# Minibinder interface with D-alanine--poly(phosphoribitol) ligase subunit 2

The target is bacterial D-alanine--poly(phosphoribitol) ligase subunit 2.

Target sequence: MEKVRDFVTEYIQREYTISEQMDIMELNYIETGYIDSLGLVQFIATIEDEFAIEFTEDELENPDIKVVGKLIHLIEKKIDGREM

Starting binder sequence: SNRKRRMLILRARNDLEKLKEAEERIKKLNPEAEVIFVEEKDPNFIRIEVIYYAESDAEEFKFLRRVVSLMKEIFGEFELIKLKSLPN

Computed backbone of the complex, before any changes:
């Protein structure tokens, strides 16, 4: 949890300006306009490389991937599934 | 039409055979795409401009992800520089 959470939240905070008052775990980082389509491709590729996972198209089409906390959960699920 | 015109800017090694393969595969993914090669100051590298239309964010994301994938397969390493909106 903490390793994935730190990586994802630090990436978003570093690459984009967000309010410190906002609950980042509930942030929809796509609908706020913080990230464009190319930025999203780079973000996903960076995650895949960092954690040695690969998202499927179905996973990327799921609206849950747009929300930081739900994205973190999916990453953790993918990591756990790989290690089994 | 309400389509948005986009330009994806990439940078890769200036390898003619690999550039031809990349152009072919990009146009297979999107037959309306235009691929333009622009010479840079360092002749070992070349700028690749991919001009395409985006009808939705979801379709654009799929296209861009597939372009990144084929670029990795062909060149190994390359740079994603910028995505621009263009006037129609």
């Amino acid at each position: 949890m903490e390793k994935v959470r730190d990586f994802v939240t630090e990436y978003i905070q570093r690459e984009y300006t967000i309010s410190e008052q906002m609950d980042i775990m509930e942030l929809n980082y796509i609908e706020t306009g913080y990230i464009d389509s190319l930025g999203l491709v780079q973000f996903i590729a960076t995650i895949e490389d960092e954690f040695a996972i690969e998202f499927t198209e179905d996973e990327l089409e799921n609206p849950d991937i747009k929300v930081v906390g739900k994205l973190i959960h999916l990453i953790e699920k993918k990591i756990d599934g790989r290690e089994m | 039409s309400n389509r948005k015109r986009r330009m994806l800017i990439l940078r890769a090694r200036n390898d003619l055979e690999k550039l031809k393969e990349a152009e072919e595969r990009i146009k297979k993914l999107n037959p309306e795409a235009e691929v333009i090669f622009v010479e840079e100051k360092d002749p070992n590298f070349i700028r690749i401009e991919v001009i395409y239309y985006a009808e939705s964010d979801a379709e654009e994301f799929k296209f861009l992800r597939r372009v990144v994938s084929l670029m990795k397969e062909i060149f190994g390493e390359f740079e994603l520089i910028k995505l621009k909106s263009l006037p129609n």

Every structure and every effect on binding described here is a computer prediction, not a measurement.

## The middle of binder helix 2

The binder swap p.Phe61Trp is inferior by the score to the starting design, which remains the running best. Phe61, in helix 2, rests against target Leu40, Val41 and Leu60, whereas the tryptophan variant cannot be placed on the target with confidence. This greasy patch probably has too little room for the larger ring.

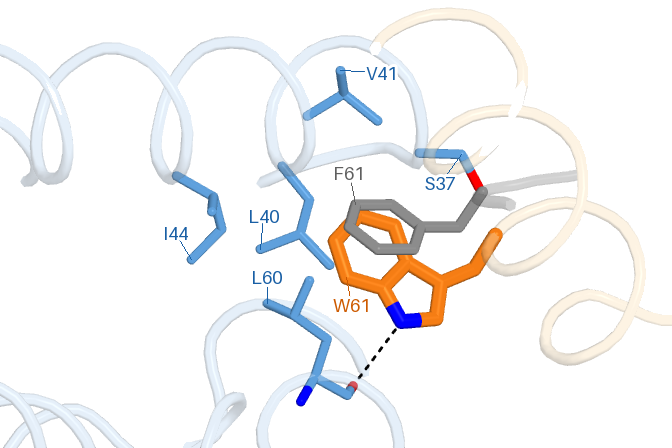
The p.Phe61Trp swap with target Ser37, Leu40, Val41, Ile44 and Leu60; close-ups show the old side chain in gray, the new one in orange and target residues in blue. Each close-up shows one of several predicted models, with close polar atoms joined by dashes; only those that persist from model to model count as bonds in the text.

With p.Glu60Ser + p.Leu64Phe, the design is far inferior by the score. Both original helix 2 residues lie against target Ser37, and binder Glu60 also hydrogen-bonds to it. The variant has no reliable binding mode. Serine may be too short to keep the bond, or phenylalanine may crowd the site, but the two effects cannot be separated.

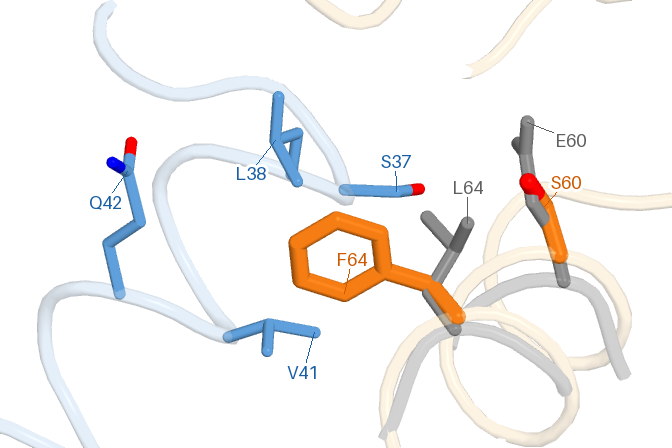
The p.Glu60Ser + p.Leu64Phe variant laid onto the earlier design's pose, with target Ser37, Leu38, Val41 and Gln42.

Reversing a charge with p.Lys62Glu gives a far inferior score. Binder Lys62 lies along target Glu61 and forms a salt bridge with it, while the variant's placement is uncertain. The likely cause is that an attraction becomes a repulsion, on a surface that also carries target Glu57.

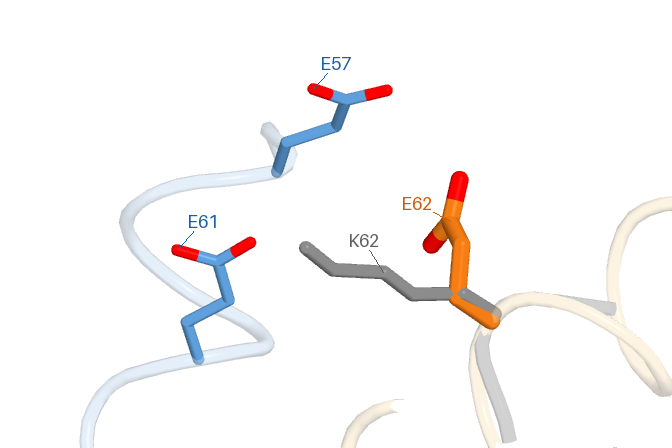
The p.Lys62Glu swap with target Glu57 and Glu61.

## Strand 4 and the hydrophobic and acidic patches

The score is essentially unchanged by p.Lys82Arg, and the swap is not kept. In strand 4 of the binder, lysine and arginine alike only graze target Leu38. Exchanging one long, positive side chain for another seems to matter little at this edge.

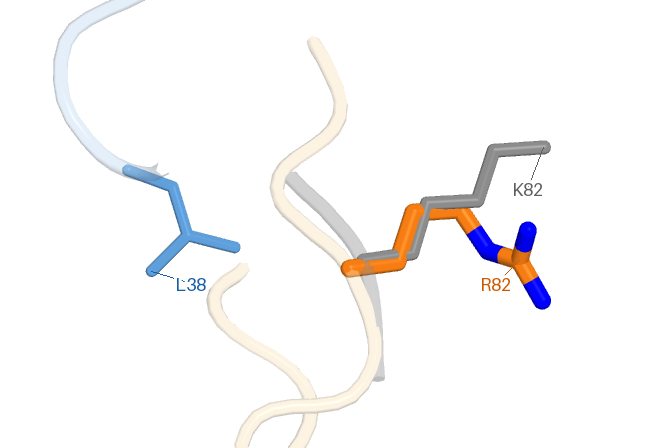
The p.Lys82Arg swap with target Leu38.

The p.Lys62Arg variant is level with the running best, so lysine stays. Arginine preserves the salt bridge to target Glu61, though it lies less closely against that residue. Together with the glutamate variant, this suggests that binder position 62 needs a positive charge more than a particular shape.

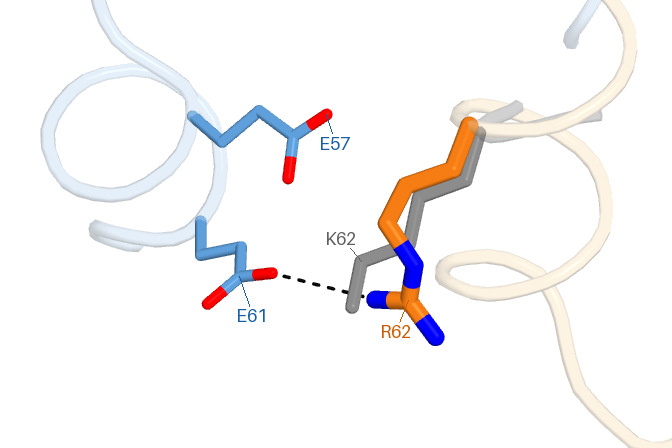
The p.Lys62Arg swap with target Glu57 and Glu61.

The pair p.Phe61Val + p.Ser69Arg is superior by the score and becomes the running best. Binder Val61 keeps the contact with target Leu40, gives up Val41 and Leu60, and meets Ser37. Further along helix 2, Ser69 has no lasting partner, but Arg69 lies against target Glu54 and forms salt bridges with both it and Glu48. Binder Lys62 also gains contact with target Glu57, and binder Arg65 with target Val41. The smaller hydrophobic residue may let the helix settle, and the added charge suits the acidic surface, but neither swap can be credited alone.

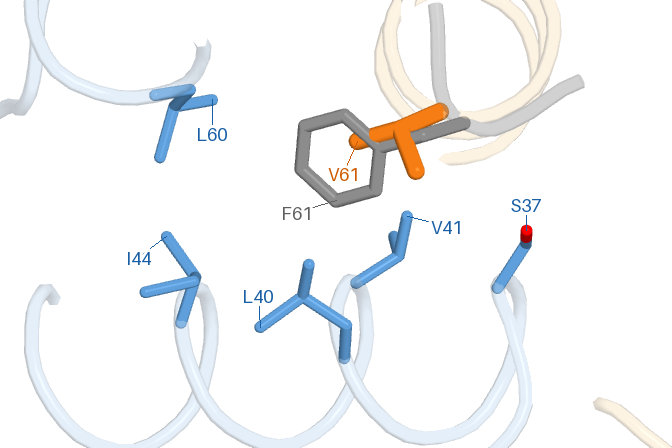
The p.Phe61Val swap with target Ser37, Leu40, Val41, Ile44 and Leu60.

Combining p.Leu19Gly + p.Val61Asp makes the design far inferior by the score, and no dependable complex emerges. Binder Val61 sits against target Ser37 and Leu40, where aspartate would bring a charge up to a hydrophobic side chain. Binder Leu19, in helix 1, has no consistent target contact, but glycine there could loosen the binder's own fold. Either could account for the decline.

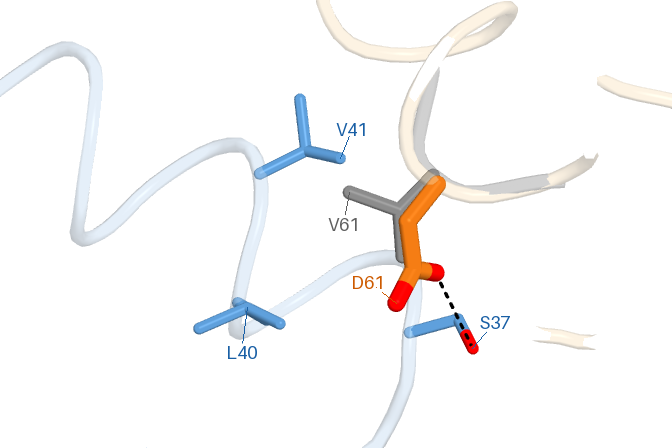
The p.Val61Asp swap with target Ser37, Leu40 and Val41.

## Around the N-terminal end of helix 2

Introducing p.Ala58Lys leaves the score about where it was, and alanine is retained. Both side chains, near the start of binder helix 2, only brush target Glu61. The lysine forms no salt bridge, a reminder that a nearby opposite charge does not guarantee a pairing.

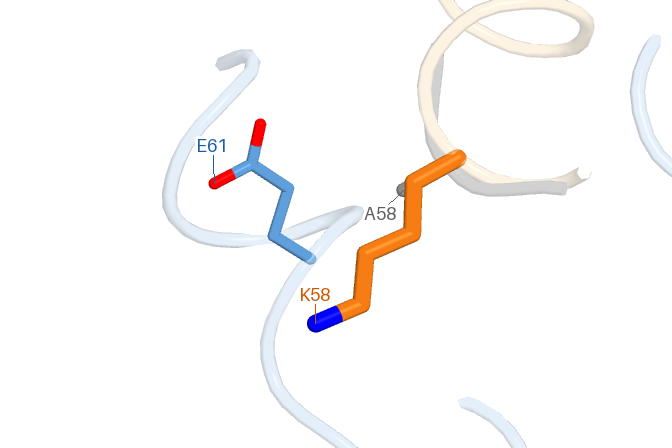
The p.Ala58Lys swap with target Glu61.

By the score, p.Leu8Tyr + p.Asp57Gln is far inferior. In binder strand 1, Leu8 touches target Leu38, and tyrosine loses that contact. Binder Asp57 only skims target Ser37, whereas Gln57 reaches Leu40. The whole binder shifts: its Arg6 meets target Leu38, and its Glu60 and Val61 leave target Ser37 for Val41, breaking the Glu60 hydrogen bond. The new contacts apparently do not make up for the old ones, and it is unclear which swap drives the movement.

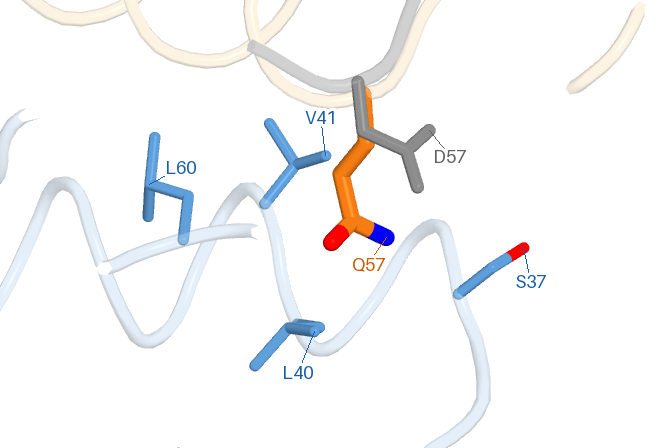
The p.Asp57Gln swap with target Ser37, Leu40, Val41 and Leu60, the old binder laid onto the new pose.

On its own, p.Asp57Trp earns a superior score and is carried forward. Where aspartate hardly reaches target Ser37, the tryptophan spreads over target Ile30, Ser37, Leu40 and Lys66. Binder Leu64 also picks up target Leu38, while binder Arg69 lies less closely against target Glu54. The broad ring probably helps by covering nonpolar surface that a short, charged side chain leaves exposed.

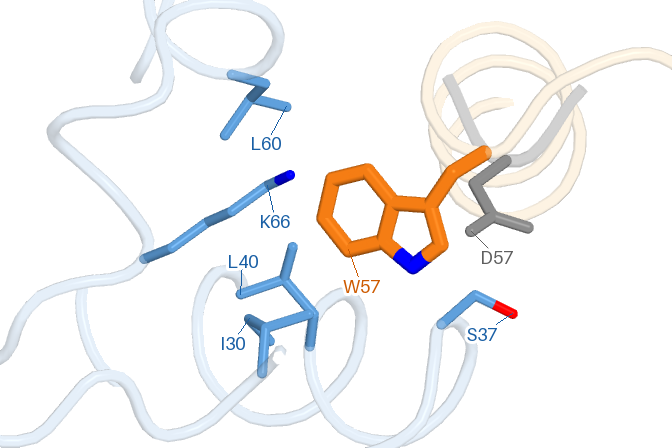
The p.Asp57Trp swap with target Ile30, Ser37, Leu40, Leu60 and Lys66.

The p.Arg66Glu variant is inferior to the running best by the score. Binder Arg66, in helix 2, forms a salt bridge with target Glu57, and the swap puts two negative charges side by side instead. New bridges appear from binder Lys62 to target Glu57 and from binder Lys72 to target Asp49, but they do not seem to compensate.

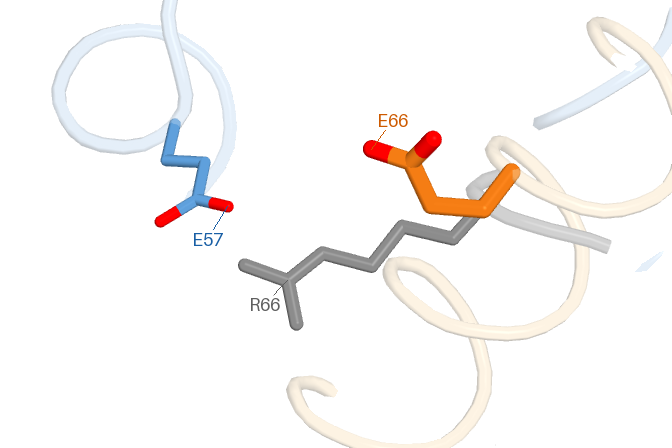
The p.Arg66Glu swap with target Glu57.

A superior score follows from p.Ala58Asp, which joins the running best. Binder Asp58 makes fuller contact with target Glu61 than alanine does, yet it also brings like charges close together, so the contacts do not readily explain the gain. Aspartate often stabilizes the first turn of a helix, which is one possible reason.

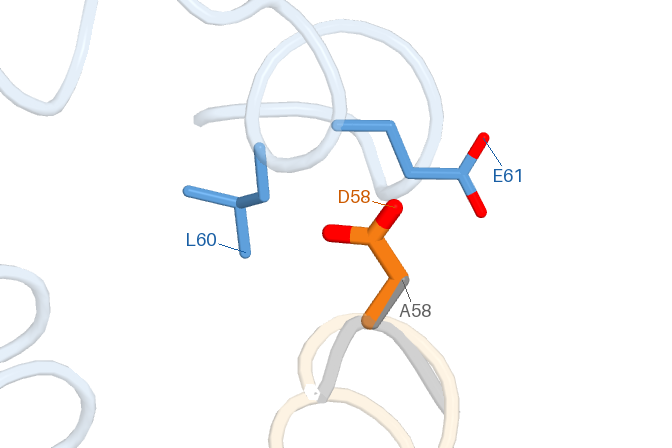
The p.Ala58Asp swap with target Leu60 and Glu61.

With p.Ser56Asp, the score shows no real change, and serine remains. This binder position is in the loop just before helix 2, and neither residue holds a contact with the target. The added charge presumably sits too far away to matter.

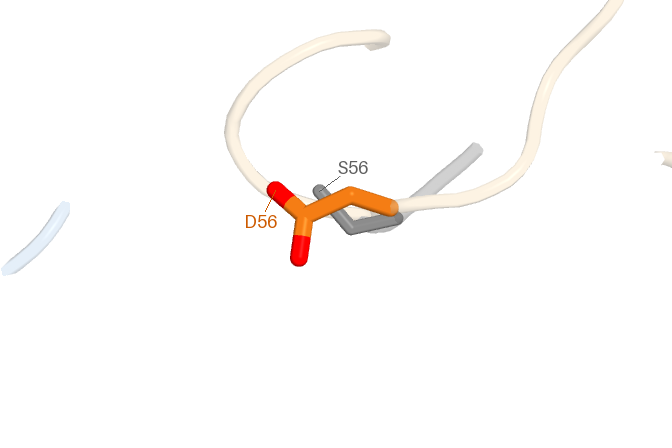
The p.Ser56Asp swap, with no target residue near enough to be drawn.

The p.Asp58Pro + p.Lys82Arg variant comes out inferior by the score. Binder Pro58 still touches target Glu61 and removes the like-charge pairing, while binder position 82 stays at the fringe of target Leu38. Since p.Lys82Arg alone was neutral in an earlier design, proline is the likelier cause. The contacts offer no clear reason, though losing aspartate may affect how the helix begins.

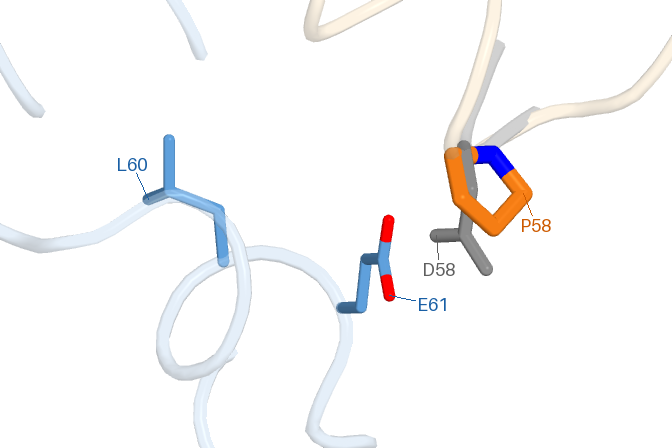
The p.Asp58Pro swap with target Leu60 and Glu61.

## The target-facing side of helix 2 and neighbouring strands

The score is comparable for p.Arg65Gln + p.Lys82Arg, and neither swap is adopted. Binder Arg65 touches target Val41 and Leu60, forms a salt bridge with Glu48 and hydrogen-bonds to the backbone of Phe55. Glutamine keeps the backbone bond and the Leu60 contact but loses the others, and position 82 still only grazes target Leu38.

Neighbours adjust: binder Val61 reaches target Leu60, binder Leu64 reaches target Val41, and binder Arg69 trades its bridge to target Glu54 for a bond to the Phe55 backbone. These adjustments may be why the charge at position 65 appears dispensable.

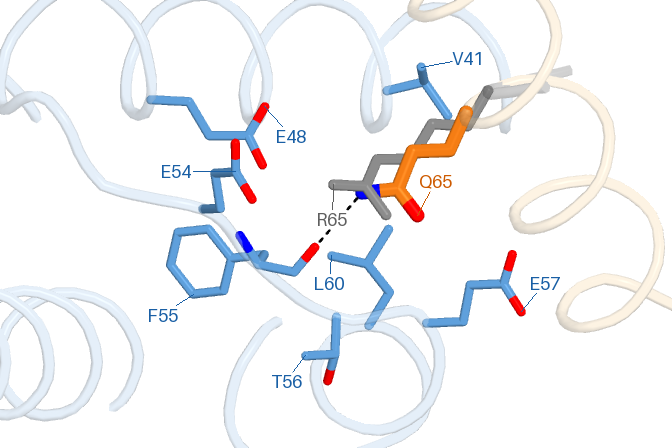
The p.Arg65Gln swap with target Val41, Glu48, Glu54, Phe55, Thr56, Glu57 and Leu60.

Making the swap p.Trp57Glu yields an inferior score. In the running best, binder Trp57 covers target Ile30, Asp36, Ser37 and Leu40. Glutamate gives up all of these and makes only glancing contact with target Lys66. This supports the inference that the site rewards a broad nonpolar surface over a negative charge.

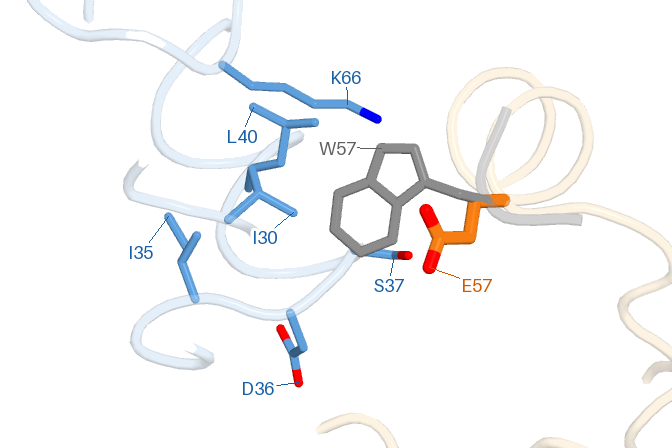
The p.Trp57Glu swap with target Ile30, Ile35, Asp36, Ser37, Leu40 and Lys66.

The p.Asp58Arg + p.Glu60Ser variant is far inferior by the score, and its position on the target is unresolved. The swaps remove binder Asp58 from beside target Glu61 and binder Glu60 from its hydrogen bond with target Ser37. Both variants containing p.Glu60Ser lose a well-defined complex, which casts suspicion on that swap, although it is never tested alone.

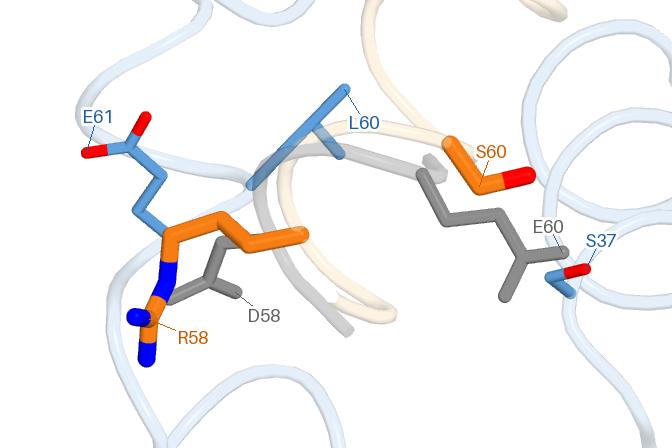
The p.Asp58Arg + p.Glu60Ser swaps with target Ser37, Leu60 and Glu61.

For p.Leu8Val + p.Leu64Phe, the score is far inferior. Binder Val8 still touches target Leu38, and binder Phe64 keeps leucine's contacts with target Ser37 and Leu38 while adding Val41. The contacts therefore do not explain the drop. The ring may fit poorly, as it also appears in an earlier far inferior variant, or the shorter valine may support the interface less well.

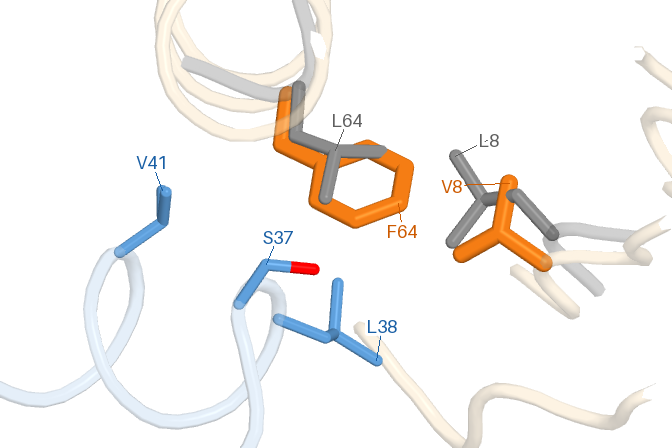
The p.Leu8Val + p.Leu64Phe swaps with target Ser37, Leu38 and Val41.

The p.Glu60Arg + p.Leu64Gln design ranks as inferior by the score. Binder Arg60 loses glutamate's hydrogen bond and scarcely meets target Ser37. Binder Gln64 keeps leucine's contacts and adds hydrogen bonds to target Ser37 and the backbone of Leu38. Those bonds may not repay the loss of Glu60 or the cost of burying a polar group, and the two swaps are not separated.

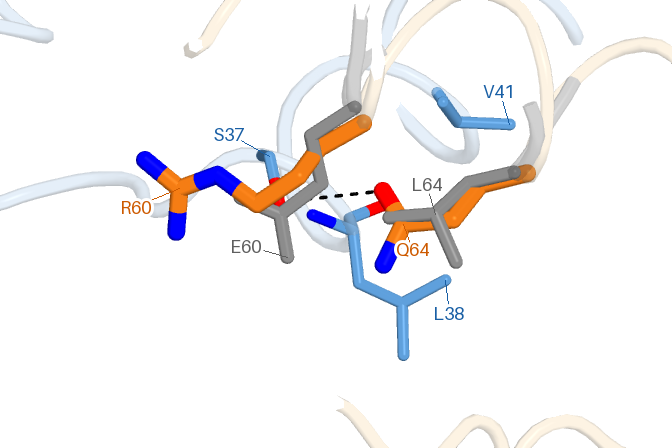
The p.Glu60Arg + p.Leu64Gln swaps with target Ser37, Leu38 and Val41.

## What the target wants from a binder

The best design overall carries p.Asp57Trp + p.Ala58Asp + p.Phe61Val + p.Ser69Arg. It is far superior to the starting design by the score, and its interface is predicted with confidence.

Final binder sequence: SNRKRRMLILRARNDLEKLKEAEERIKKLNPEAEVIFVEEKDPNFIRIEVIYYAESWDEEVKFLRRVVRLMKEIFGEFELIKLKSLPN

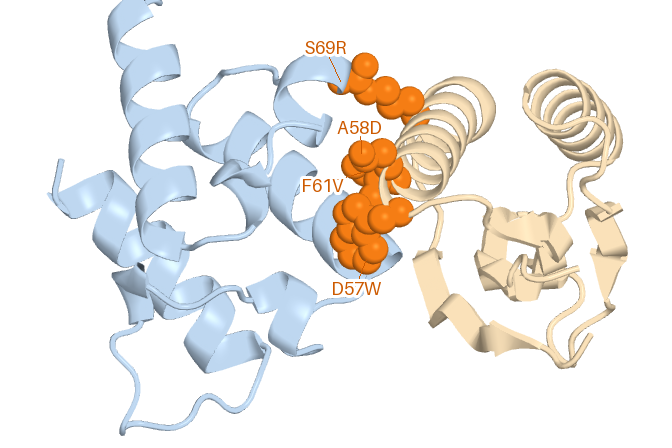
The whole final complex, with the target in pale blue, the binder in pale orange and the side chains that differ from the start as orange spheres.

The predictions favor a binder whose helix 2 lays nonpolar side chains over the target's hydrophobic patch. Binder position 57 suits a large aromatic residue covering target Ile30 and Leu40, while position 61 does well with a compact valine, adopted together with Arg69. Binder Leu64 and Val68 cover target Leu38 and Val41, and the binder's Leu8, Leu80 and Leu83 also gather around target Leu38. Binder Glu60 hydrogen-bonds to target Ser37, and every variant replacing it is inferior, though always alongside another swap.

Along the target's acidic flank, the predictions favor positive residues: lysine or arginine at binder position 62 for target Glu61, Arg66 for target Glu57 and Arg69 for target Glu54. Binder position 65 accepts arginine or glutamine, both of which bond to the backbone of target Phe55. Position 58 is an exception, preferring aspartate for reasons the contacts leave open. The swaps tried at binder positions 56 and 82 make little difference.

The predictions argue against acidic residues at binder positions 57, 62 and 66, and against tryptophan at 61. On the weaker evidence of paired swaps, they also discourage aspartate at 61, proline at 58, glycine at 19, and replacing Leu8, Glu60 or Leu64.